Target, an intein C-terminal splicing domain-containing protein from Actinomycetes (possibly just one domain of it): MTVDAVHTYYVLAGDTPILVHNCGVAPNVTESGLDHSFDRHAQQWFGGQPTRAANMAEWRSIIERAAGSSKVIPWSSGSAKTWAYVSRIDGKWFVAQFDRATGDLVTAFVPNNGQISAMLRLMGQ

Starting nanobody, numbered sequentially rather than by an antibody scheme: QVQLQESGGGLVQAGGSLRLSCAASGSILSGYQVGWYRQAPGKQRELVAVIFRRATDYADSVKGRFTISRDNAKNTVYLQMDSLRPEDTAVYYCNARFNGRDAGNYWGQGTQVTVSS

Backbone model:
């Protein structure tokens, strides 16, 4: 679904109807975010020399799965302020970051030990 | 259509406390990123605190003194402001937006906070 095809619905908050966009409440896994994150970080997950032909479908799937995580923390990506969705997938930590202003995927990665320690402290708060 | 109503502002002595409230009508805030911003005369509007789900973040100038929280049953977001300083004097605005491309971006009208020496 593209933004131009957004379906708008009313739902109730108690007795109060509210307006929602079915595409407006979820993080946006954009093609540019997938390309950027794959180029930078896919090797952290797959090892070796991952290729788009062999690995992009799984990379997208892992990011979409991470975006469903209930574990969200504040985390920066360079100058970008993001919400980071933190998951444990197949025994590894995985992080997907979405821009706070646009909701678009900024990057995704396997955190190193220092990052894991910092993230666990934020999740415990 | 989402309408946001701020309340809880006022005059307080330095070192004092205030609690600001942002109550929403026409929309559920639990699906939104909700932020408190402030603007002092002659200055740019700046983010003070933001909440999304259970995650929070703060401007460095208020960390440890301000706490943002949400009560989903009341459809209200709070900013607890402790250890207030004269430099916290500003109009405080509530902002709600969807975290997405077609996000609504809604602002309240603001509430004045004045901290006297």
């Amino acid at each position: 679904m593209t933004v131009d095809a957004v379906h708008t619905y009313y739902v109730l908050a108690g007795d109060t109807p509210i307006l929602v966009h079915n595409c407006g409440v979820a993080p946006n896994v954009t093609e540019s975010g997938l390309d950027h994150s794959f180029d930078r970080h896919a090797q952290q997950w797959f090892g070796g020399q991952p290729t788009r032909a062999a690995n992009m479908a799984e990379w997208r799937s892992i990011i979409e799965r991470a975006a469903g995580s209930s574990k969200v923390i504040p985390w920066s990506s360079g100058s970008a302020k993001t919400w980071a969705y933190v998951s444990r997938i197949d025994g590894k930590w995985f992080v997907a970051q979405f821009d706070r202003a646009t909701g678009d995927l900024v990057t995704a990665f396997v955190p190193n030990n220092g990052q894991i320690s910092a993230m666990l402290r934020l999740m415990g708060q | 259509q989402v309408q946001l109503q701020e309340s809880g502002g006022g005059l307080v002595q330095a070192g004092g406390s205030l609690r600001l409230s942002c109550a929403a009508s026409g929309s559920i805030l639990s699906g939104y990123q909700v932020g408190w911003y402030r603007q002092a005369p002659g200055k740019q509007r700046e983010l003070v605190a933001v909440i999304f789900r259970r995650a929070t973040d703060y401007a460095d100038s208020v960390k440890g003194r301000f706490t943002i929280s949400r009560d989903n049953a009341k459809n209200t977001v709070y900013l607890q402001m402790d250890s207030l300083r004269p430099e916290d004097t500003a109009v405080y605005y509530c902002n709600a937006r969807f975290n997405g491309r077609d996000a609504g971006n809604y602002w309240g009208q603001g509430t004045q906070v004045t901290v006297s020496s």

The site combines a strand surface of the target, around Val72, Ile73, Pro74 and Trp83, with loops around Gly24 and from Arg100 to Asp104. The nanobody's CDR2 lies on the strands, helped by Gln33 of CDR1, while CDR3 meets the loops. All structures and binding effects here are model predictions, not experimental findings. Each mutant is built on the best design so far, called the template, and compared with it. Edits always refer to the binder.

### Mutant 1: Arg101→Asn

Binder Arg101, in CDR3, forms a salt bridge with target Asp104 and a backbone hydrogen bond with target Thr102. With Asn here, the modelled interaction gets much weaker, and no reliable pose emerges. Asn is short and neutral, so losing the charge pair is the likely cause.

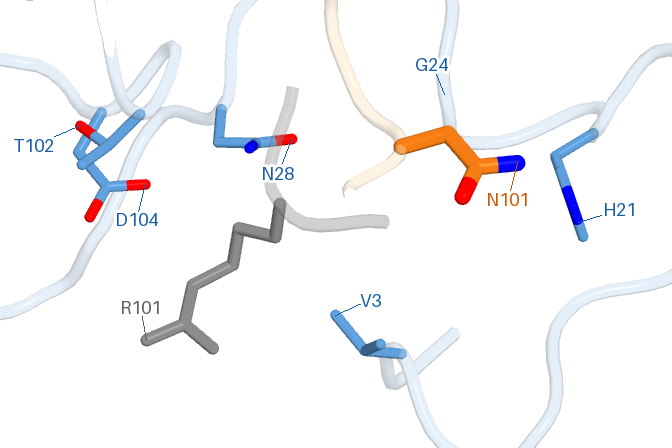
Arg101→Asn overlaid on the template's pose near target Thr102 and Asp104, with the old side chain gray, the new one orange and target residues blue. These views use one predicted model apiece and draw its polar contacts as dashes; the description keeps to bonds found in a majority of the models.

### Mutant 2: Phe52→Ser

The ring of Phe52, in CDR2, rests against target Val72 and Trp83. The edit weakens the modelled interaction sharply, leaving the binder without a settled position. A small polar side chain probably cannot cover this hydrophobic patch.

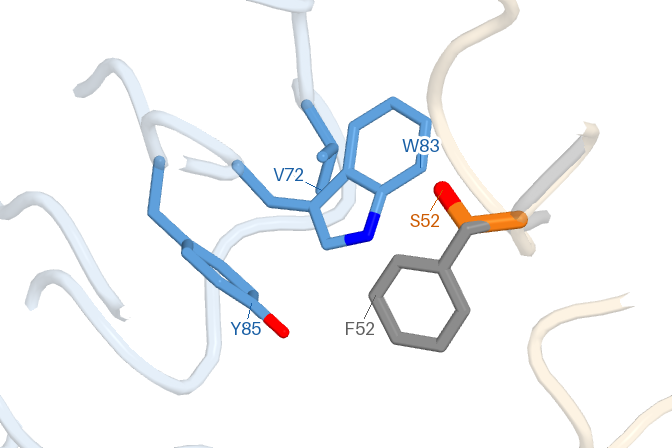
Phe52→Ser overlaid on the template's pose, with target Val72, Trp83 and Tyr85.

### Mutant 3: Asn99→Arg

Asn99, in CDR3, only grazes target Gly24, Ala26, Thr102 and Gly103. The modelled interaction stays about the same, and the template is kept. The pose shifts and Arg99 lies against target Trp83, but that contact apparently brings no net gain.

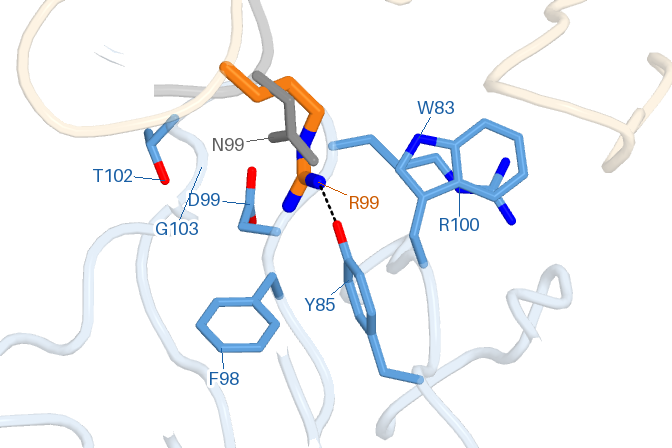
Asn99→Arg beside target Trp83, Tyr85, Thr102 and Gly103.

### Mutant 4: Thr56→Leu + Arg101→Asn

Thr56, in CDR2, brushes target Pro74 and Trp83, while Arg101 pairs with target Asp104. The result is a far weaker modelled interaction, with no dependable pose. Asn101 does this much alone, so all we learn about Leu56 is that it does not compensate.

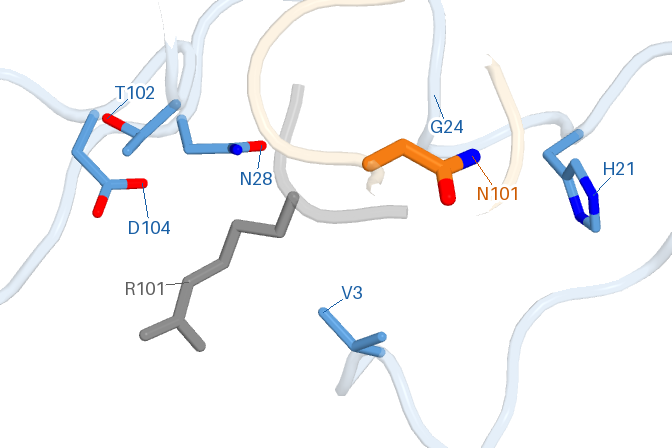
Arg101→Asn from this pair, overlaid on the template's pose near target Thr102 and Asp104.

### Mutant 5: Phe52→Asp

This edit puts an acid in place of the ring that contacts target Val72 and Trp83. The modelled interaction gets much weaker, and the complex cannot be placed with confidence. As with Ser, the hydrophobic cover is gone, and burying a carboxylate probably adds a cost.

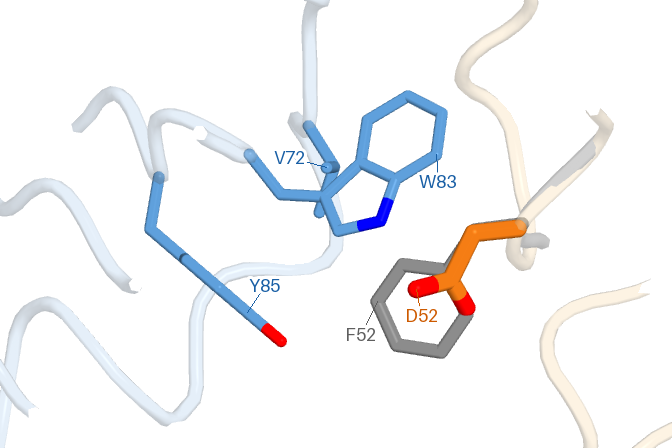
Phe52→Asp overlaid on the template's pose, facing target Val72, Trp83 and Tyr85.

### Mutant 6: Phe52→Tyr + Asp102→Leu

Phe52 sits on target Val72 and Trp83, whereas binder Asp102, in CDR3, has no lasting target contact. Together the edits make the modelled interaction far weaker, with no clear pose. Tyr keeps the ring, but its hydroxyl may fit poorly in a snug nonpolar spot. Leu102 could instead be disturbing CDR3, and this mutant cannot separate the two.

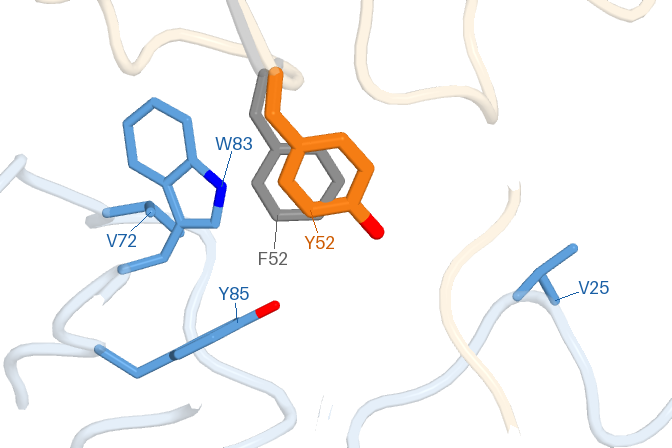
Phe52→Tyr overlaid on the template's pose among target Val25, Val72, Trp83 and Tyr85.

### Mutant 7: Phe52→Val + Asn99→Gly

One edit shrinks the side chain on target Val72 and Trp83, and the other removes one that skims the target loops around Gly24 and Thr102. The modelled interaction weakens greatly, and no convincing pose remains. Val is hydrophobic but may be too short to stand in for the ring, although this pair alone cannot assign the loss.

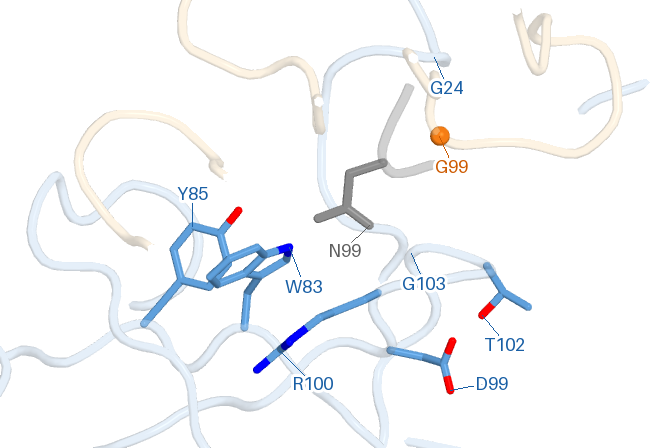
Asn99→Gly from this pair, overlaid on the template's pose near target Gly24, Thr102 and Gly103.

### Mutant 8: Asp57→Asn

Asp57, in CDR2, lies against target Pro74 and Arg100 and forms a salt bridge with the latter. Swapping acid for amide leaves the modelled interaction much weaker and the pose uncertain. The two side chains are nearly the same shape, which points to the negative charge as what matters.

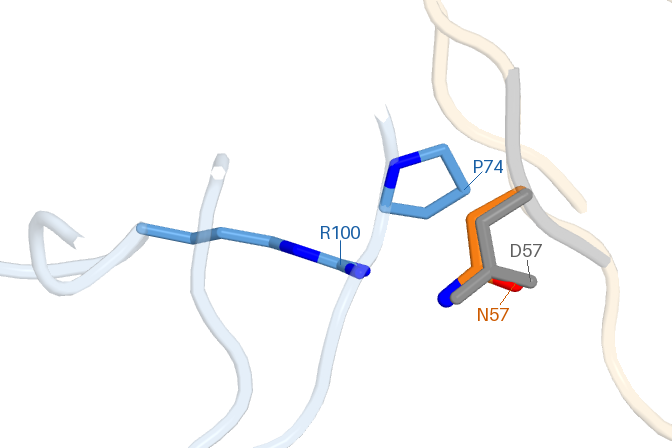
Asp57→Asn overlaid on the template's pose beside target Pro74 and Arg100.

### Mutant 9: Asp57→Met

Here a flexible, nonpolar side chain replaces the acid next to target Pro74 and Arg100. Again the modelled interaction gets far weaker, without a trustworthy pose. Met could in principle lean on the proline, but it offers the arginine no countercharge.

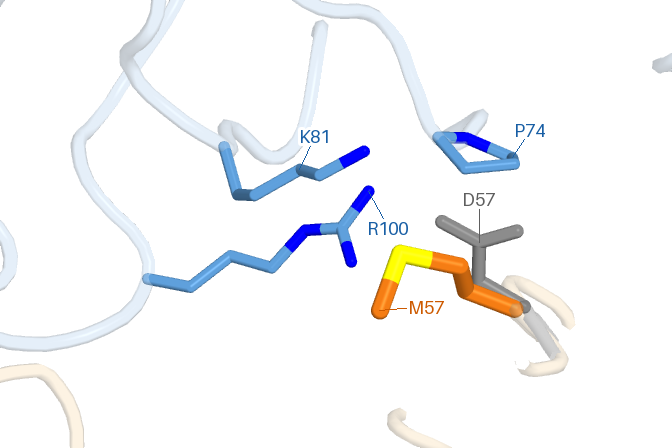
Asp57→Met overlaid on the template's pose, with target Pro74, Lys81 and Arg100.

### Mutant 10: Tyr32→Pro

Tyr32, in CDR1, makes no consistent contact with the target. Proline leaves the modelled interaction essentially unchanged and is not carried forward. In a shifted pose, Pro32 grazes target Cys23 and Gly24. Binder Phe52 gains contact with Gly24 as binder Phe98 loses it, and binder Ala55 comes off target Val72, so gains and losses may simply cancel.

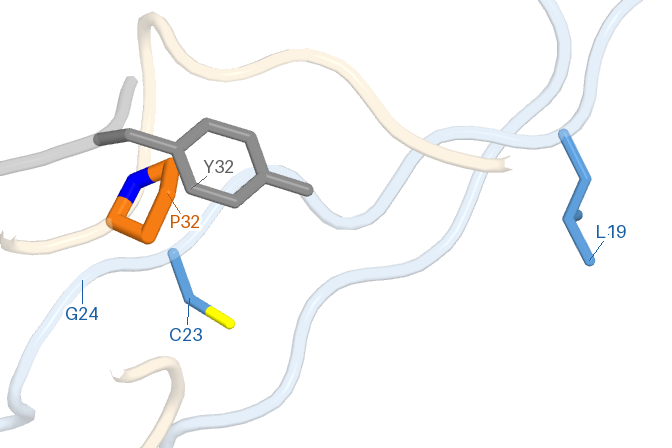
Tyr32→Pro near target Leu19, Cys23 and Gly24.

### Mutant 11: Asn99→Gly

This time the light contacts of Asn99 with target Gly24, Ala26, Thr102 and Gly103 are edited alone. The modelled interaction gets stronger, and this mutant becomes the template. The pose shifts, Gly99 hydrogen-bonds backbone to backbone with target Gly24 and Ala26, and binder Phe52 also reaches Gly24.

Having no side chain probably lets CDR3 approach and pair with the target's main chain in a way that Asn and Arg do not. The result also points to Val52 as the problem in mutant 7.

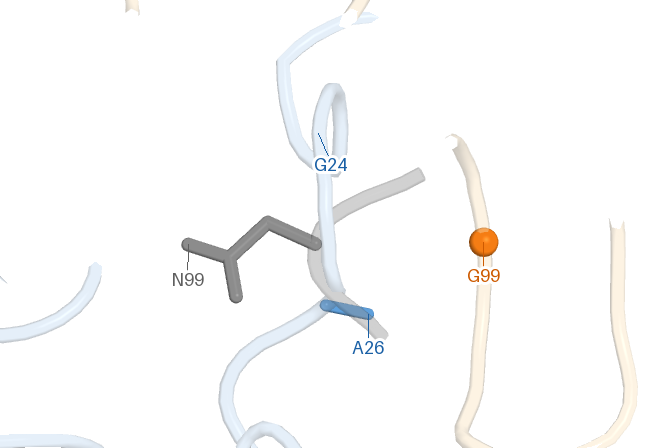
Asn99→Gly with target Gly24 and Ala26, the old binder overlaid on the new pose.

### Mutant 12: Arg53→Gly + Gly100→Ala

Arg53, in CDR2, hydrogen-bonds to the backbone of target Ser69 and lies on target Val72. Binder Gly100 just brushes target Ala26. The modelled interaction becomes much weaker, with no well-defined pose. Gly53 cannot make the arginine's side-chain contacts, and Ala100 might crowd or stiffen the loop next to Gly99. Either could be responsible.

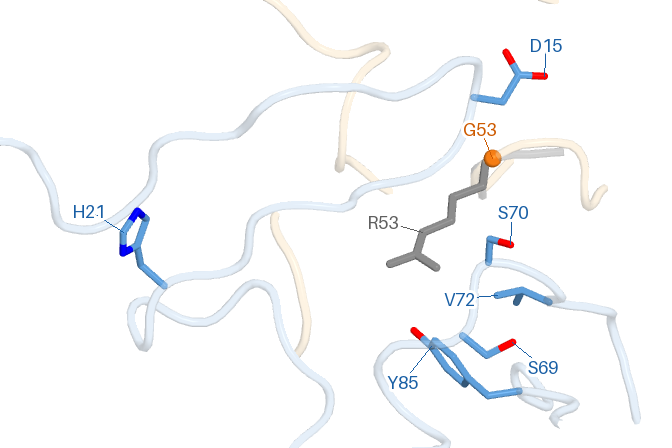
Arg53→Gly near target Ser69, Ser70 and Val72.

### Mutant 13: Ser27→Thr + Ile28→Thr

Ser27 and Ile28 are in CDR1, and neither holds a contact with the target. The pair gives a stronger modelled interaction, so both edits join Gly99 in the template. The threonines make no steady target contact either, so contacts do not explain the gain. An effect on the shape of CDR1 is possible, and neither edit can be credited alone.

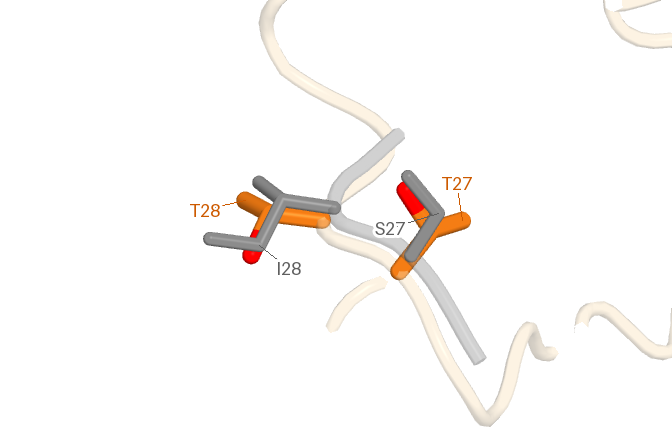
Ser27→Thr and Ile28→Thr, with no target residue close enough to draw.

### Mutant 14: Phe98→Thr + Arg101→Leu

In the current template, binder Phe98 nestles against target Tyr9, Asn22 and Cys23, while Arg101 rests on target Thr102 and pairs with Asp104. These edits weaken the modelled interaction a great deal. Thr98 hydrogen-bonds to the backbone of target Gly24, but Leu101 keeps no stable contact.

As the pose shifts, binder Phe52 leaves target Cys23, and the hydrogen bonds from binder Arg53 to target Asn22 and from Gly99 to target Ala26 disappear. The new hydrogen bond seems poor compensation for losing both a ring and a salt bridge.

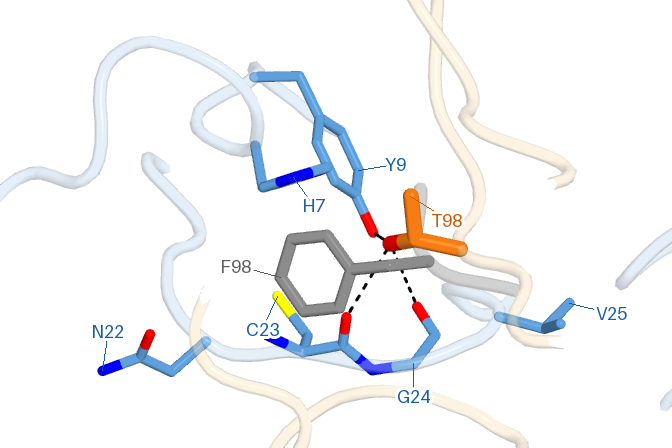
Phe98→Thr among target Tyr9, Asn22, Cys23 and Gly24.

### Mutant 15: Arg101→Glu

This edit reverses the charge on the residue that contacts target Thr102 and Asp104. A much weaker modelled interaction follows, and the pose is unresolved. Glu would be expected to repel Asp104, and like Asn and Leu it lacks the positive charge this spot appears to need.

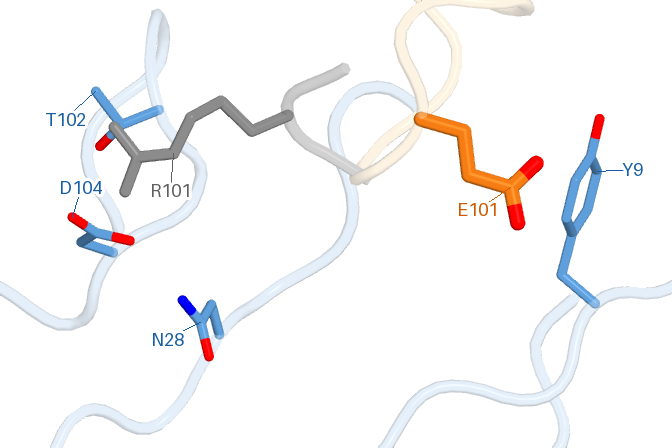
Arg101→Glu overlaid on the template's pose near target Thr102 and Asp104.

### Mutant 16: Asp57→Glu + Arg101→Asn

Both edited residues form salt bridges, Asp57 with target Arg100 and binder Arg101 with target Asp104. The modelled interaction gets far weaker, with no reliable placement. Asn101 could account for this by itself, so whether the longer acid is tolerated at 57 remains open.

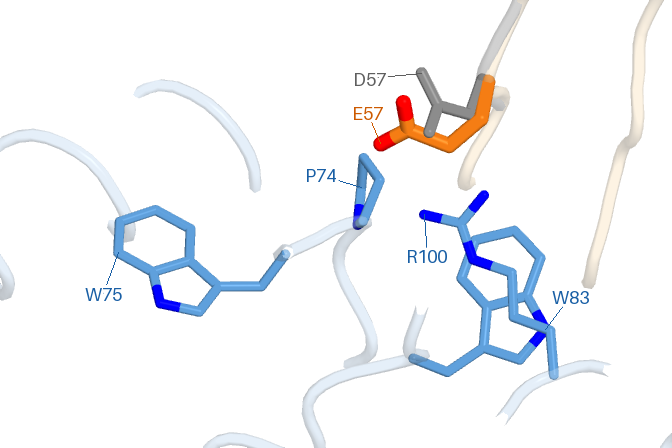
Asp57→Glu overlaid on the template's pose, with target Pro74, Trp83 and Arg100.

### Mutant 17: Phe98→Arg

Arg replaces the ring lying against target Tyr9, Asn22 and Cys23. The modelled interaction weakens markedly. In the shifted pose, Arg98 only skims target His7, Cys23 and Val25, and binder Phe52 trades Cys23 for Val25. Binder Gly31 and Gln33 lose their hydrogen bonds to the backbones of target Gly24 and Arg100, respectively. Taken with Thr98, this suggests that the ring helps seat the whole binder.

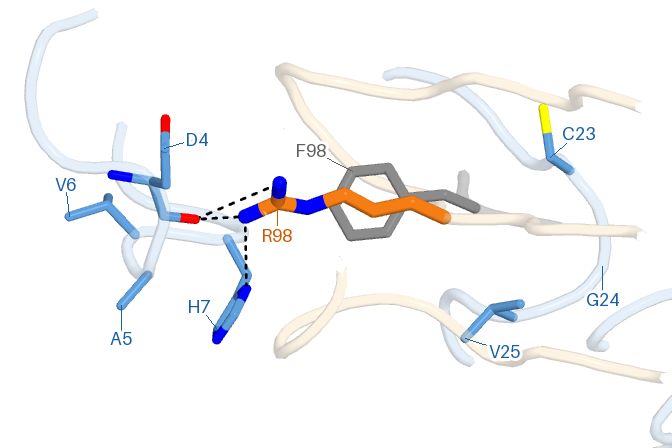
Phe98→Arg near target His7, Cys23, Gly24 and Val25.

### The final design

The best design overall is mutant 13, carrying Ser27→Thr + Ile28→Thr + Asn99→Gly. Its modelled interaction is far stronger than that of the starting nanobody, and its interface is predicted with confidence.

Final sequence: QVQLQESGGGLVQAGGSLRLSCAASGTTLSGYQVGWYRQAPGKQRELVAVIFRRATDYADSVKGRFTISRDNAKNTVYLQMDSLRPEDTAVYYCNARFGGRDAGNYWGQGTQVTVSS

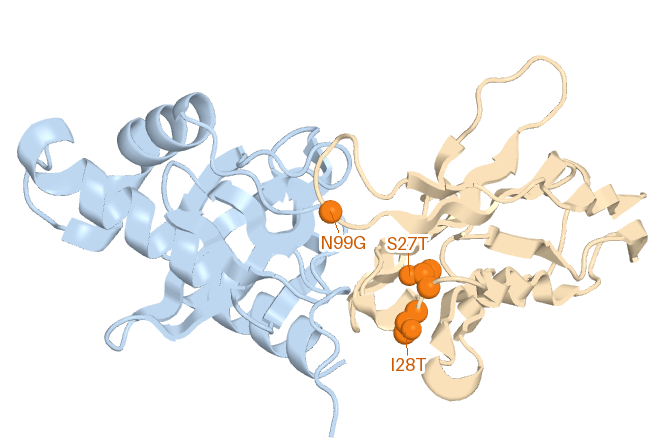
The whole final complex, with the target pale blue, the binder pale orange and the side chains that differ from the start as orange spheres.

### What this target wants

The predictions favor a hydrophobic center with a charge pair on either side. Binder Phe52 covers target Val72 and Trp83, supported by Val50, Ala55 and Gln33, while binder Phe98 rests on target Tyr9, Asn22 and Cys23. Position 57 needs an acid for target Arg100, with Asp the supported choice, and position 101 favors Arg for target Asp104.

The target loop from Asn22 to Ala26 offers backbone hydrogen bonds, which binder Gly31, Arg53 and Gly99 take up, and glycine does best of the residues tried at 99. The predictions also favor threonines at 27 and 28, and keeping Arg53 and Gly100, though each of these was tested only as part of a pair. They argue against small or charged replacements for either phenylalanine, and against neutralizing either salt bridge or reversing the charge at 101.